Designing a nanobody against a DUF3565 domain

The target is a DUF3565 domain-containing protein from Hyphomicrobiales, possibly just one domain of it.

Target sequence: MWRLVVEAPFEEDIELAVIDDEGIHALIFPCQRLSGGWANALTGEMLEVHPTHWRAWKMQRCDACDLH

Starting nanobody: QVQLVESGGGSVQAGGSLRLSCAASGYTADISLLGWFRQAPGKEREGVAALLRGSGPLYYADSVKGRFTVSLDNAKNTVYLQMNSLKPEDTALYYCAAAKISPGSSYSYKVSVYWGQGTQVTVSA

Co-folded model of the target and the binder:
């Protein structure tokens, strides 16, 4: 479920996208909303992006990778 | 530009295995993240597994954890998805994706995302 970016929570891992006439153009890594804009959640680096929509990041980090 | 070409899809019975490959070519030096995504009919595209170049696996979807393994052959610029213990719910079009991150303006970074055409995986009950 894509929600409007103005509603995005701060300091949580989220998926960001631009949704326009050509479709959904999502980033493929977790992002975070900070006071100054949008950051790459993996590096903390600020991104030069103009998202329109967000949704929860659903993939789990592989801290130690499960062994089976 | 960067081109991604997937291969290895096909039909298999539940409990079987498949190995997907994604060959990256073109200007790949700044590619930092590569991963696999999938889209089943009538559903939104979802992340399956991703890794960071030089580090190894970073993320797995809950539904595939313990069954799927993502890996990278740096020499061939090829990312793999080993899929074991396949279930009918894994039936989807599987896409490879890669992110290029480069310096932007004002202490920020530009992002380009590249997608492959997809390879179909069908798992019969």
């Amino acid at each position: 479920m894509w929600r409007l970016v103005v509603e995005a929570p701060f300091e949580e891992d989220i998926e960001l996208a631009v949704i326009d006439d050509e479709g959904i153009h999502a980033l493929i890594f977790p992002c975070q909303r900070l006071s100054g804009g949008w950051a790459n959640a993996l590096t903390g680096e600020m991104l030069e992006v103009h998202p329109t929509h967000w949704r929860a990041w659903k993939m789990q980090r592989c801290d130690a990778c499960d062994l089976h | 530009q960067v081109q991604l070409v997937e291969s290895g899809g096909g039909s298999v019975q539940a409990g079987g295995s498949l190995r997907l490959s994604c060959a990256a070519s073109g200007y790949t030096a700044d590619i930092s993240l590569l991963g696999w995504f999938r889209q089943a009919p009538g559903k939104e595209r979802e992340g399956v597994a991703a890794l960071l170049r030089g580090s190894g696996p970073l993320y797995y979807a809950d539904s595939v954890k313990g069954r799927f393994t993502v890996s990278l052959d740096n020499a061939k610029n090829t990312v793999y998805l080993q899929m074991n213990s396949l279930k009918p719910e894994d039936t989807a079009l599987y896409y490879c994706a890669a992110a290029k991150i480069s310096p932007g303006s004002s202490y920020s970074y530009k992002v380009s995302v590249y997608w492959g055409q997809g390879t179909q995986v069908t798992v019969s009950a």

The site is mostly loops, including target L27 to P30, E45 to V49, and M59 to the C-terminus. The nanobody meets it with its binding loops (CDRs) and part of its framework. Numbering is sequential along each chain, not by an antibody scheme. Every structure and outcome here is computed, and none is measured. Each design makes substitutions in the running best and is compared with it.

What does L52→F do in CDR2?

Prediction: Binding is improved. The leucine only grazes target L42, whereas the phenylalanine rests against both L42 and F29. The larger ring probably fills this hydrophobic patch better. This design becomes the running best.

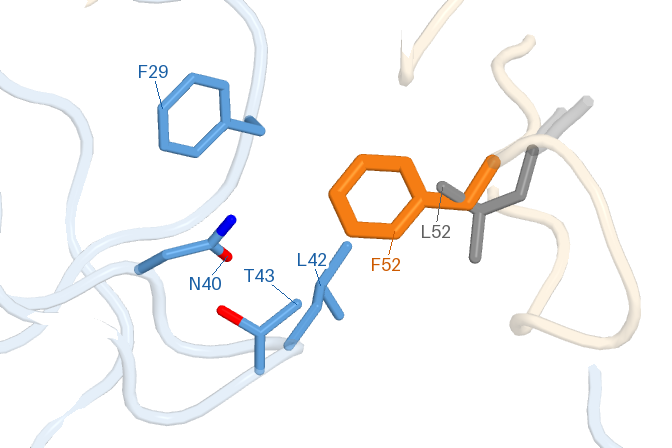
L52→F near target F29 and L42, with the old side chain gray, the new one orange and target residues blue. The close-ups each come from a single predicted structure, whose polar contacts are dashed; the text goes by what most predictions agree on, which may be fewer bonds.

How does L58→D + Y109→W fare?

Prediction: A large loss, with no reliable pose. In the running best, binder L58 in CDR2 forms a backbone hydrogen bond with target C62 and touches C65. Binder Y109 in CDR3 lies against target E45 and pairs its backbone with M46 and E48. Both ends of the interface change, so neither substitution can be blamed alone.

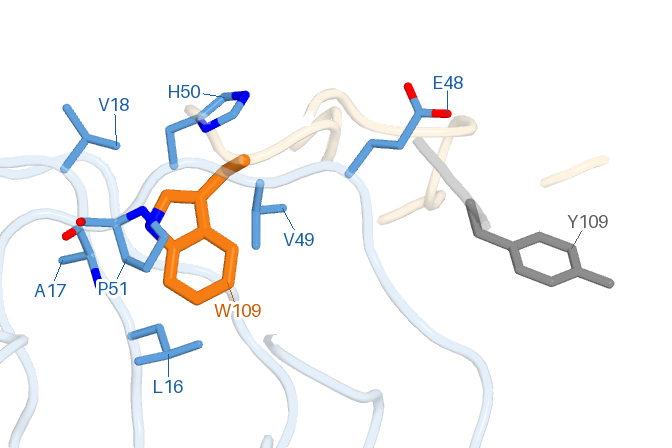
Y109→W overlaid on the earlier design's pose, near target V18, E48, V49 and H50.

What about L58→Q + G104→F?

Prediction: Binding is essentially unchanged. Glutamine keeps the leucine's contacts with target C62 and C65. Phenylalanine leans on target E48, which glycine hardly reaches, but binder S105 and S108 lose their hydrogen bonds to it. These effects may cancel, and the running best stays.

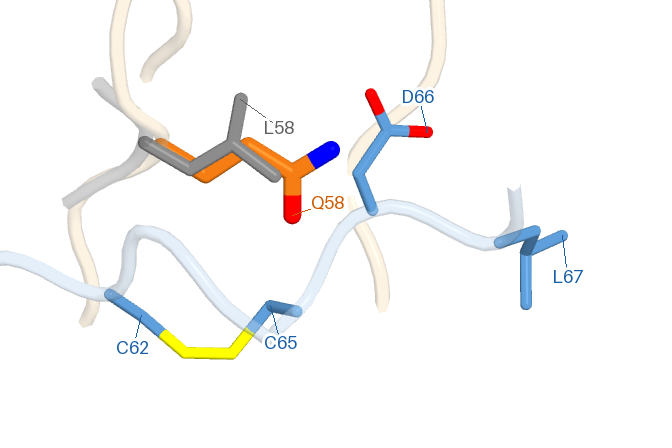
L58→Q beside target C62, C65 and L67.

What follows from Y59→N + Y109→R?

Prediction: Affinity falls sharply, and no dependable pose emerges. Binder Y59 in CDR2 had nestled among target L42, W57, M59, Q60 and R61. A small, polar asparagine probably cannot cover that surface, although the arginine replacing Y109 beside target E45 may also contribute.

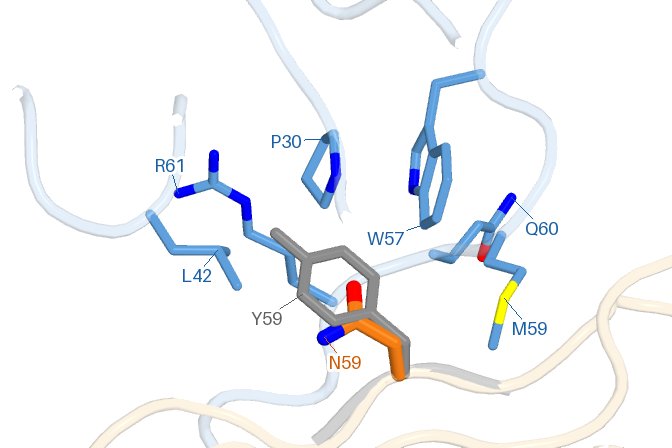
Y59→N among target P30, L42, W57, M59 and R61.

How does P57→I + Y107→G compare?

Prediction: The pair is expected to help. Isoleucine in CDR2 sits against target R61, as proline does. Glycine in CDR3 gives up the tyrosine's faint contact with target M46. The contacts do not explain the gain, though both substitutions could give their loops more freedom. Both are carried forward.

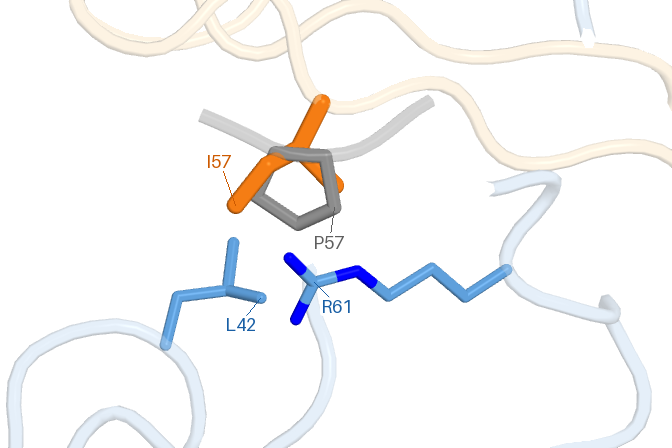
P57→I beside target L42 and R61.

What happens with A99→R + S105→N in CDR3?

Prediction: Binding is greatly reduced. Arginine still touches target I28 and F29, and asparagine keeps the hydrogen bond to the backbone pairing region at target E48. However, binder A97 loses target I28 and binder I101 loses F29. A long, charged side chain may crowd this hydrophobic patch, but its effect is not isolated.

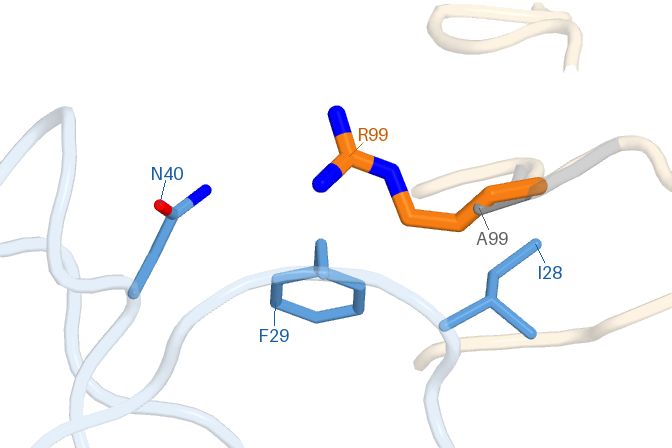
A99→R beside target I28, F29 and N40.

What is the effect of L33→V + S108→L?

Prediction: Affinity rises. Valine in CDR1 keeps the contacts with target I28 and F29. Leucine in CDR3 trades the serine's hydrogen bond to target E48 for packing against it, and still touches M46. Elsewhere, binder A50, Y59 and L72 reach target M59, P30 and L67, respectively, suggesting a closer overall fit. The pair joins the running best.

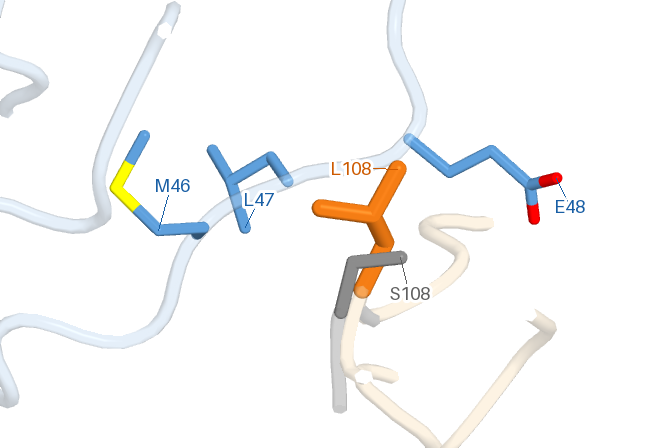
S108→L beside target M46, L47 and E48.

How does L58→M + Y109→R perform?

Prediction: It is expected to hurt. Arginine adds a salt bridge to target E45 and preserves the backbone pairing. Methionine, though, touches target C65 instead of L67. Binder L51 and L72 also lose target L67, and binder A50 loses M59. The lost packing may outweigh the new charge pair.

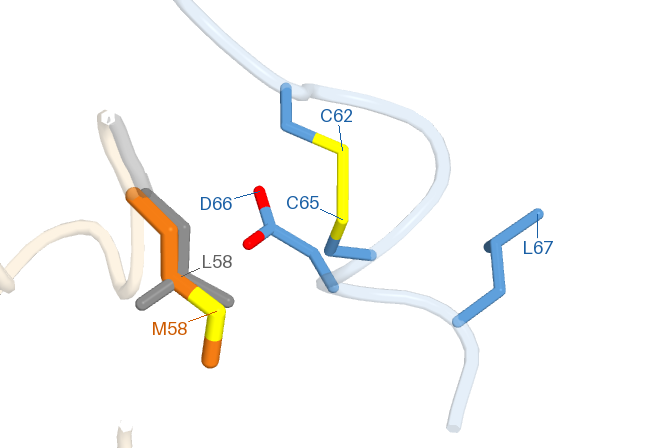
L58→M near target C62, C65 and L67.

What does L58→T + L108→F bring?

Prediction: A loss in binding. Phenylalanine adds target L47 to the leucine's contacts with M46 and E48. The shorter threonine keeps the backbone bond to target C62 but misses L67. Binder A50, L51 and L72 again lose their contacts, a plausible source of the decline.

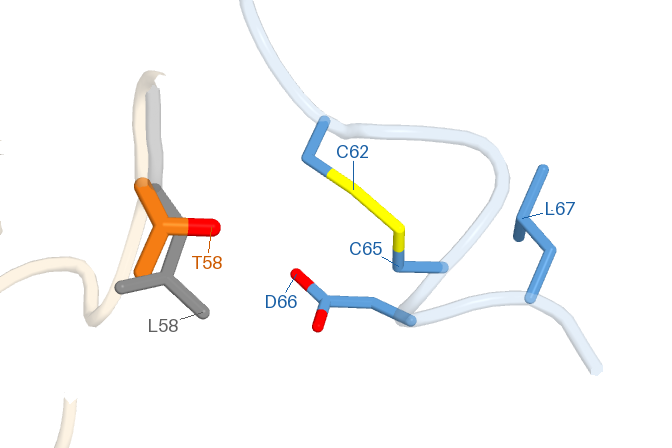
L58→T near target C62, C65 and L67.

And L51→M + I101→N?

Prediction: Binding is reduced. Methionine in CDR2 does not hold the leucine's contact with target L67. Asparagine in CDR3 exchanges the isoleucine's packing on target F29 for a hydrogen bond to E45. That exposed bond probably compensates poorly for the lost hydrophobic contacts.

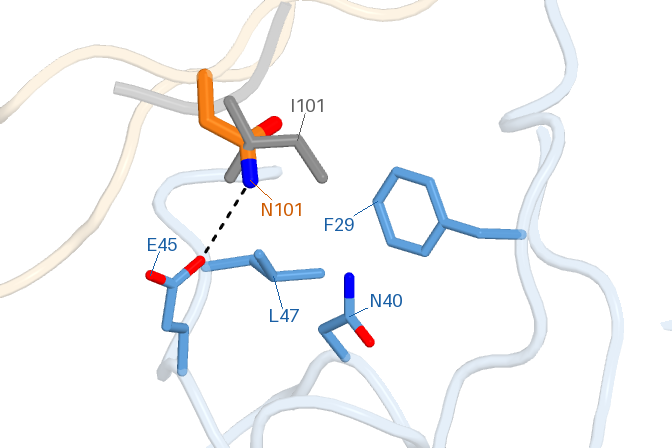
I101→N near target F29, E45 and L47.

Where does A50→W + I101→Y lead?

Prediction: Affinity drops steeply, with no trustworthy pose. Binder A50 had fitted against target M59, and binder I101 against F29. Both replacements are bulky aromatics, so crowding is plausible at either position.

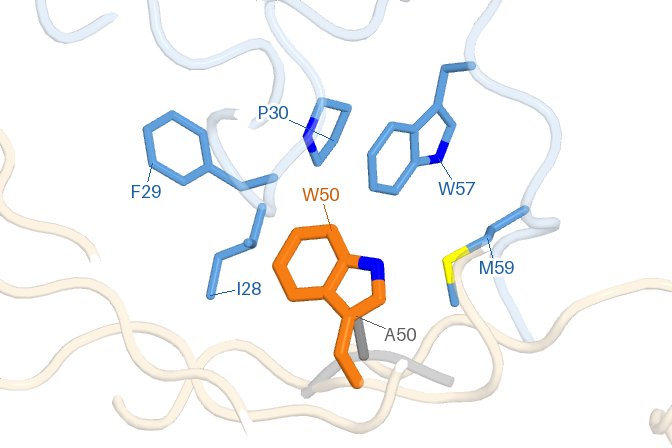
A50→W among target I28, P30, W57 and M59.

What does L108→R do alone?

Prediction: Binding is about the same. Arginine lies along target M46 and E48, as leucine does, and adds a hydrogen bond to the backbone of target G36. Its long carbon stem seems able to stand in for leucine. The running best keeps L108.

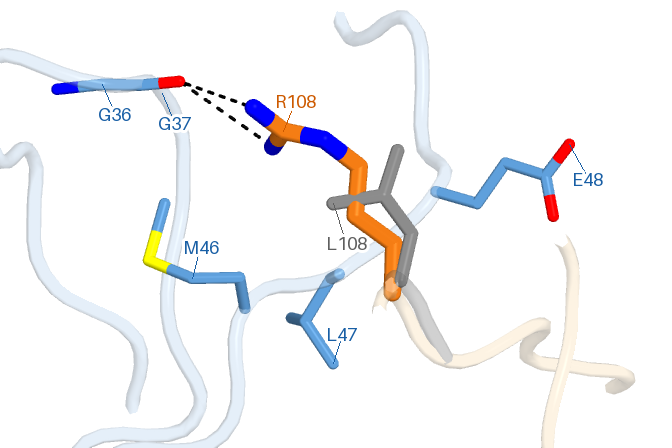
L108→R near target G36, M46 and E48.

How about S105→I + Y109→K?

Prediction: Affinity holds roughly level. Isoleucine, like serine, only brushes target E48. Lysine keeps the tyrosine's packing on target E45 and backbone bonds to M46 and E48, and adds a salt bridge to E45. The aromatic ring therefore appears dispensable here, but neither substitution is kept.

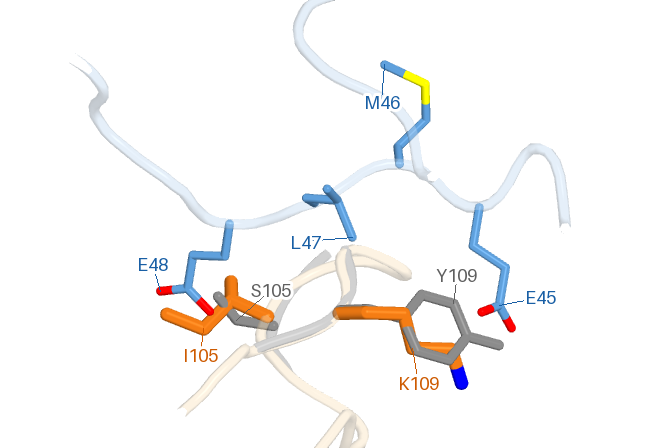
S105→I + Y109→K near target E45, M46 and E48.

What comes of G56→T + L108→E?

Prediction: The pair is expected to reduce affinity. Threonine in CDR2 grazes target C62 and D63, whereas glycine grazes L67. Glutamate touches target M46, L47 and E48, placing like charges close together. That repulsion could matter, as could binder A50, L51 and L72 losing their contacts.

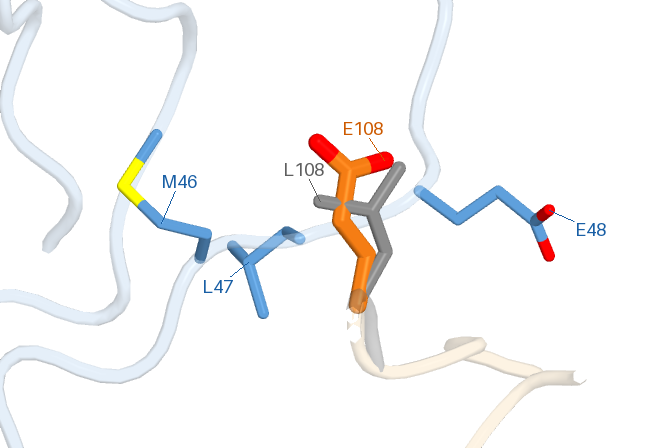
L108→E beside target M46, L47 and E48.

How does I57→P + L108→Y turn out?

Prediction: Affinity falls. The restored proline touches target L42 and R61, just as isoleucine does. Tyrosine keeps target M46 and E48, adds L47 and hydrogen-bonds to the backbone of G36. Yet binder A50, L58 and Y59 lose target M59, L67 and P30, respectively, so either substitution may unsettle the fit of CDR2.

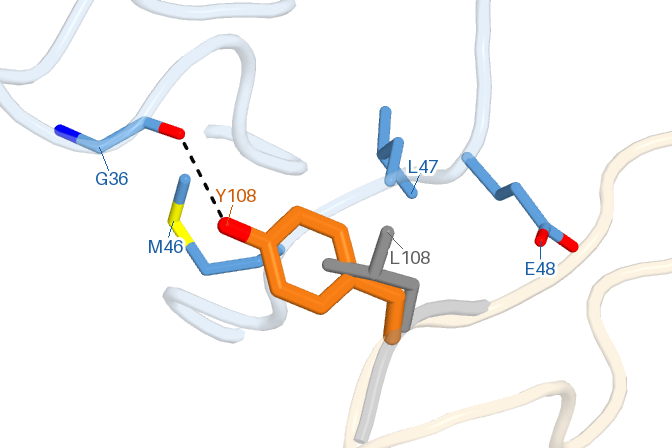
L108→Y near target G36, M46, L47 and E48.

What results from L58→T + V113→I?

Prediction: Binding is reduced. Isoleucine in CDR3 extends the valine's contact from target L27 to I28. Threonine gains a further hydrogen bond to the backbone of target C62 but loses L67, and binder A50, L51 and L72 lose their contacts too. Both designs with T58 share this pattern, suggesting that threonine supports the packing poorly.

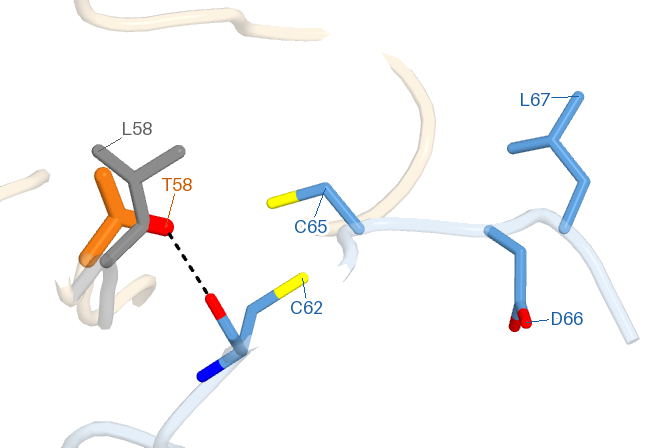
L58→T beside target C62, C65 and L67.

The best design overall carries L33→V + L52→F + P57→I + Y107→G + S108→L. Its predicted binding is much improved over the start, and its interface is modelled with confidence.

Final sequence: QVQLVESGGGSVQAGGSLRLSCAASGYTADISVLGWFRQAPGKEREGVAALFRGSGILYYADSVKGRFTVSLDNAKNTVYLQMNSLKPEDTALYYCAAAKISPGSSGLYKVSVYWGQGTQVTVSA

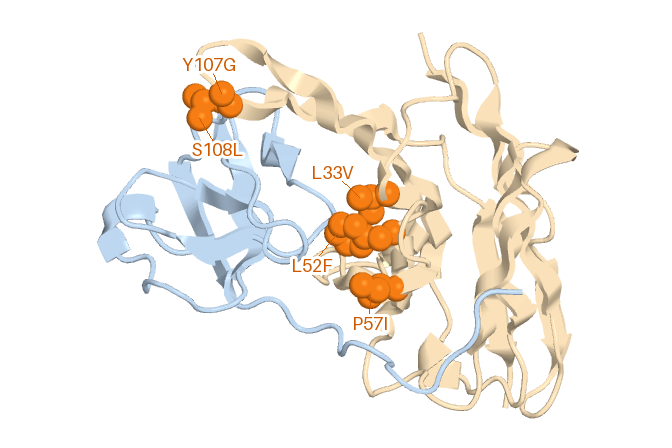
The whole final complex, with the target pale blue, the binder pale orange and side chains that differ from the start as orange spheres.

The predictions favor hydrophobic cover for target L27 to P30 and L42. Binder F52, the only substitution with an isolated predicted gain, supplies an aromatic ring there, alongside V33, F37, A99, I101, V111 and W115. They also favor keeping the broad ring of binder Y59 against target W57 and M59, small residues at binder 50 and 99, and leucines at binder 51, 58 and 72 around target L67.

Backbone bonds from binder 58, 60 and 109 hold the edges, and binder E44 forms a salt bridge with target R55. Binder 108 accepts leucine or arginine, and 109 tolerates lysine in the pair tested. Since most substitutions come in pairs, the cautions are tentative: avoid bulk at binder 50 and 99, a small polar residue at 59, an acid next to target E48, and extra hydrogen bonds or salt bridges that come at the cost of hydrophobic packing.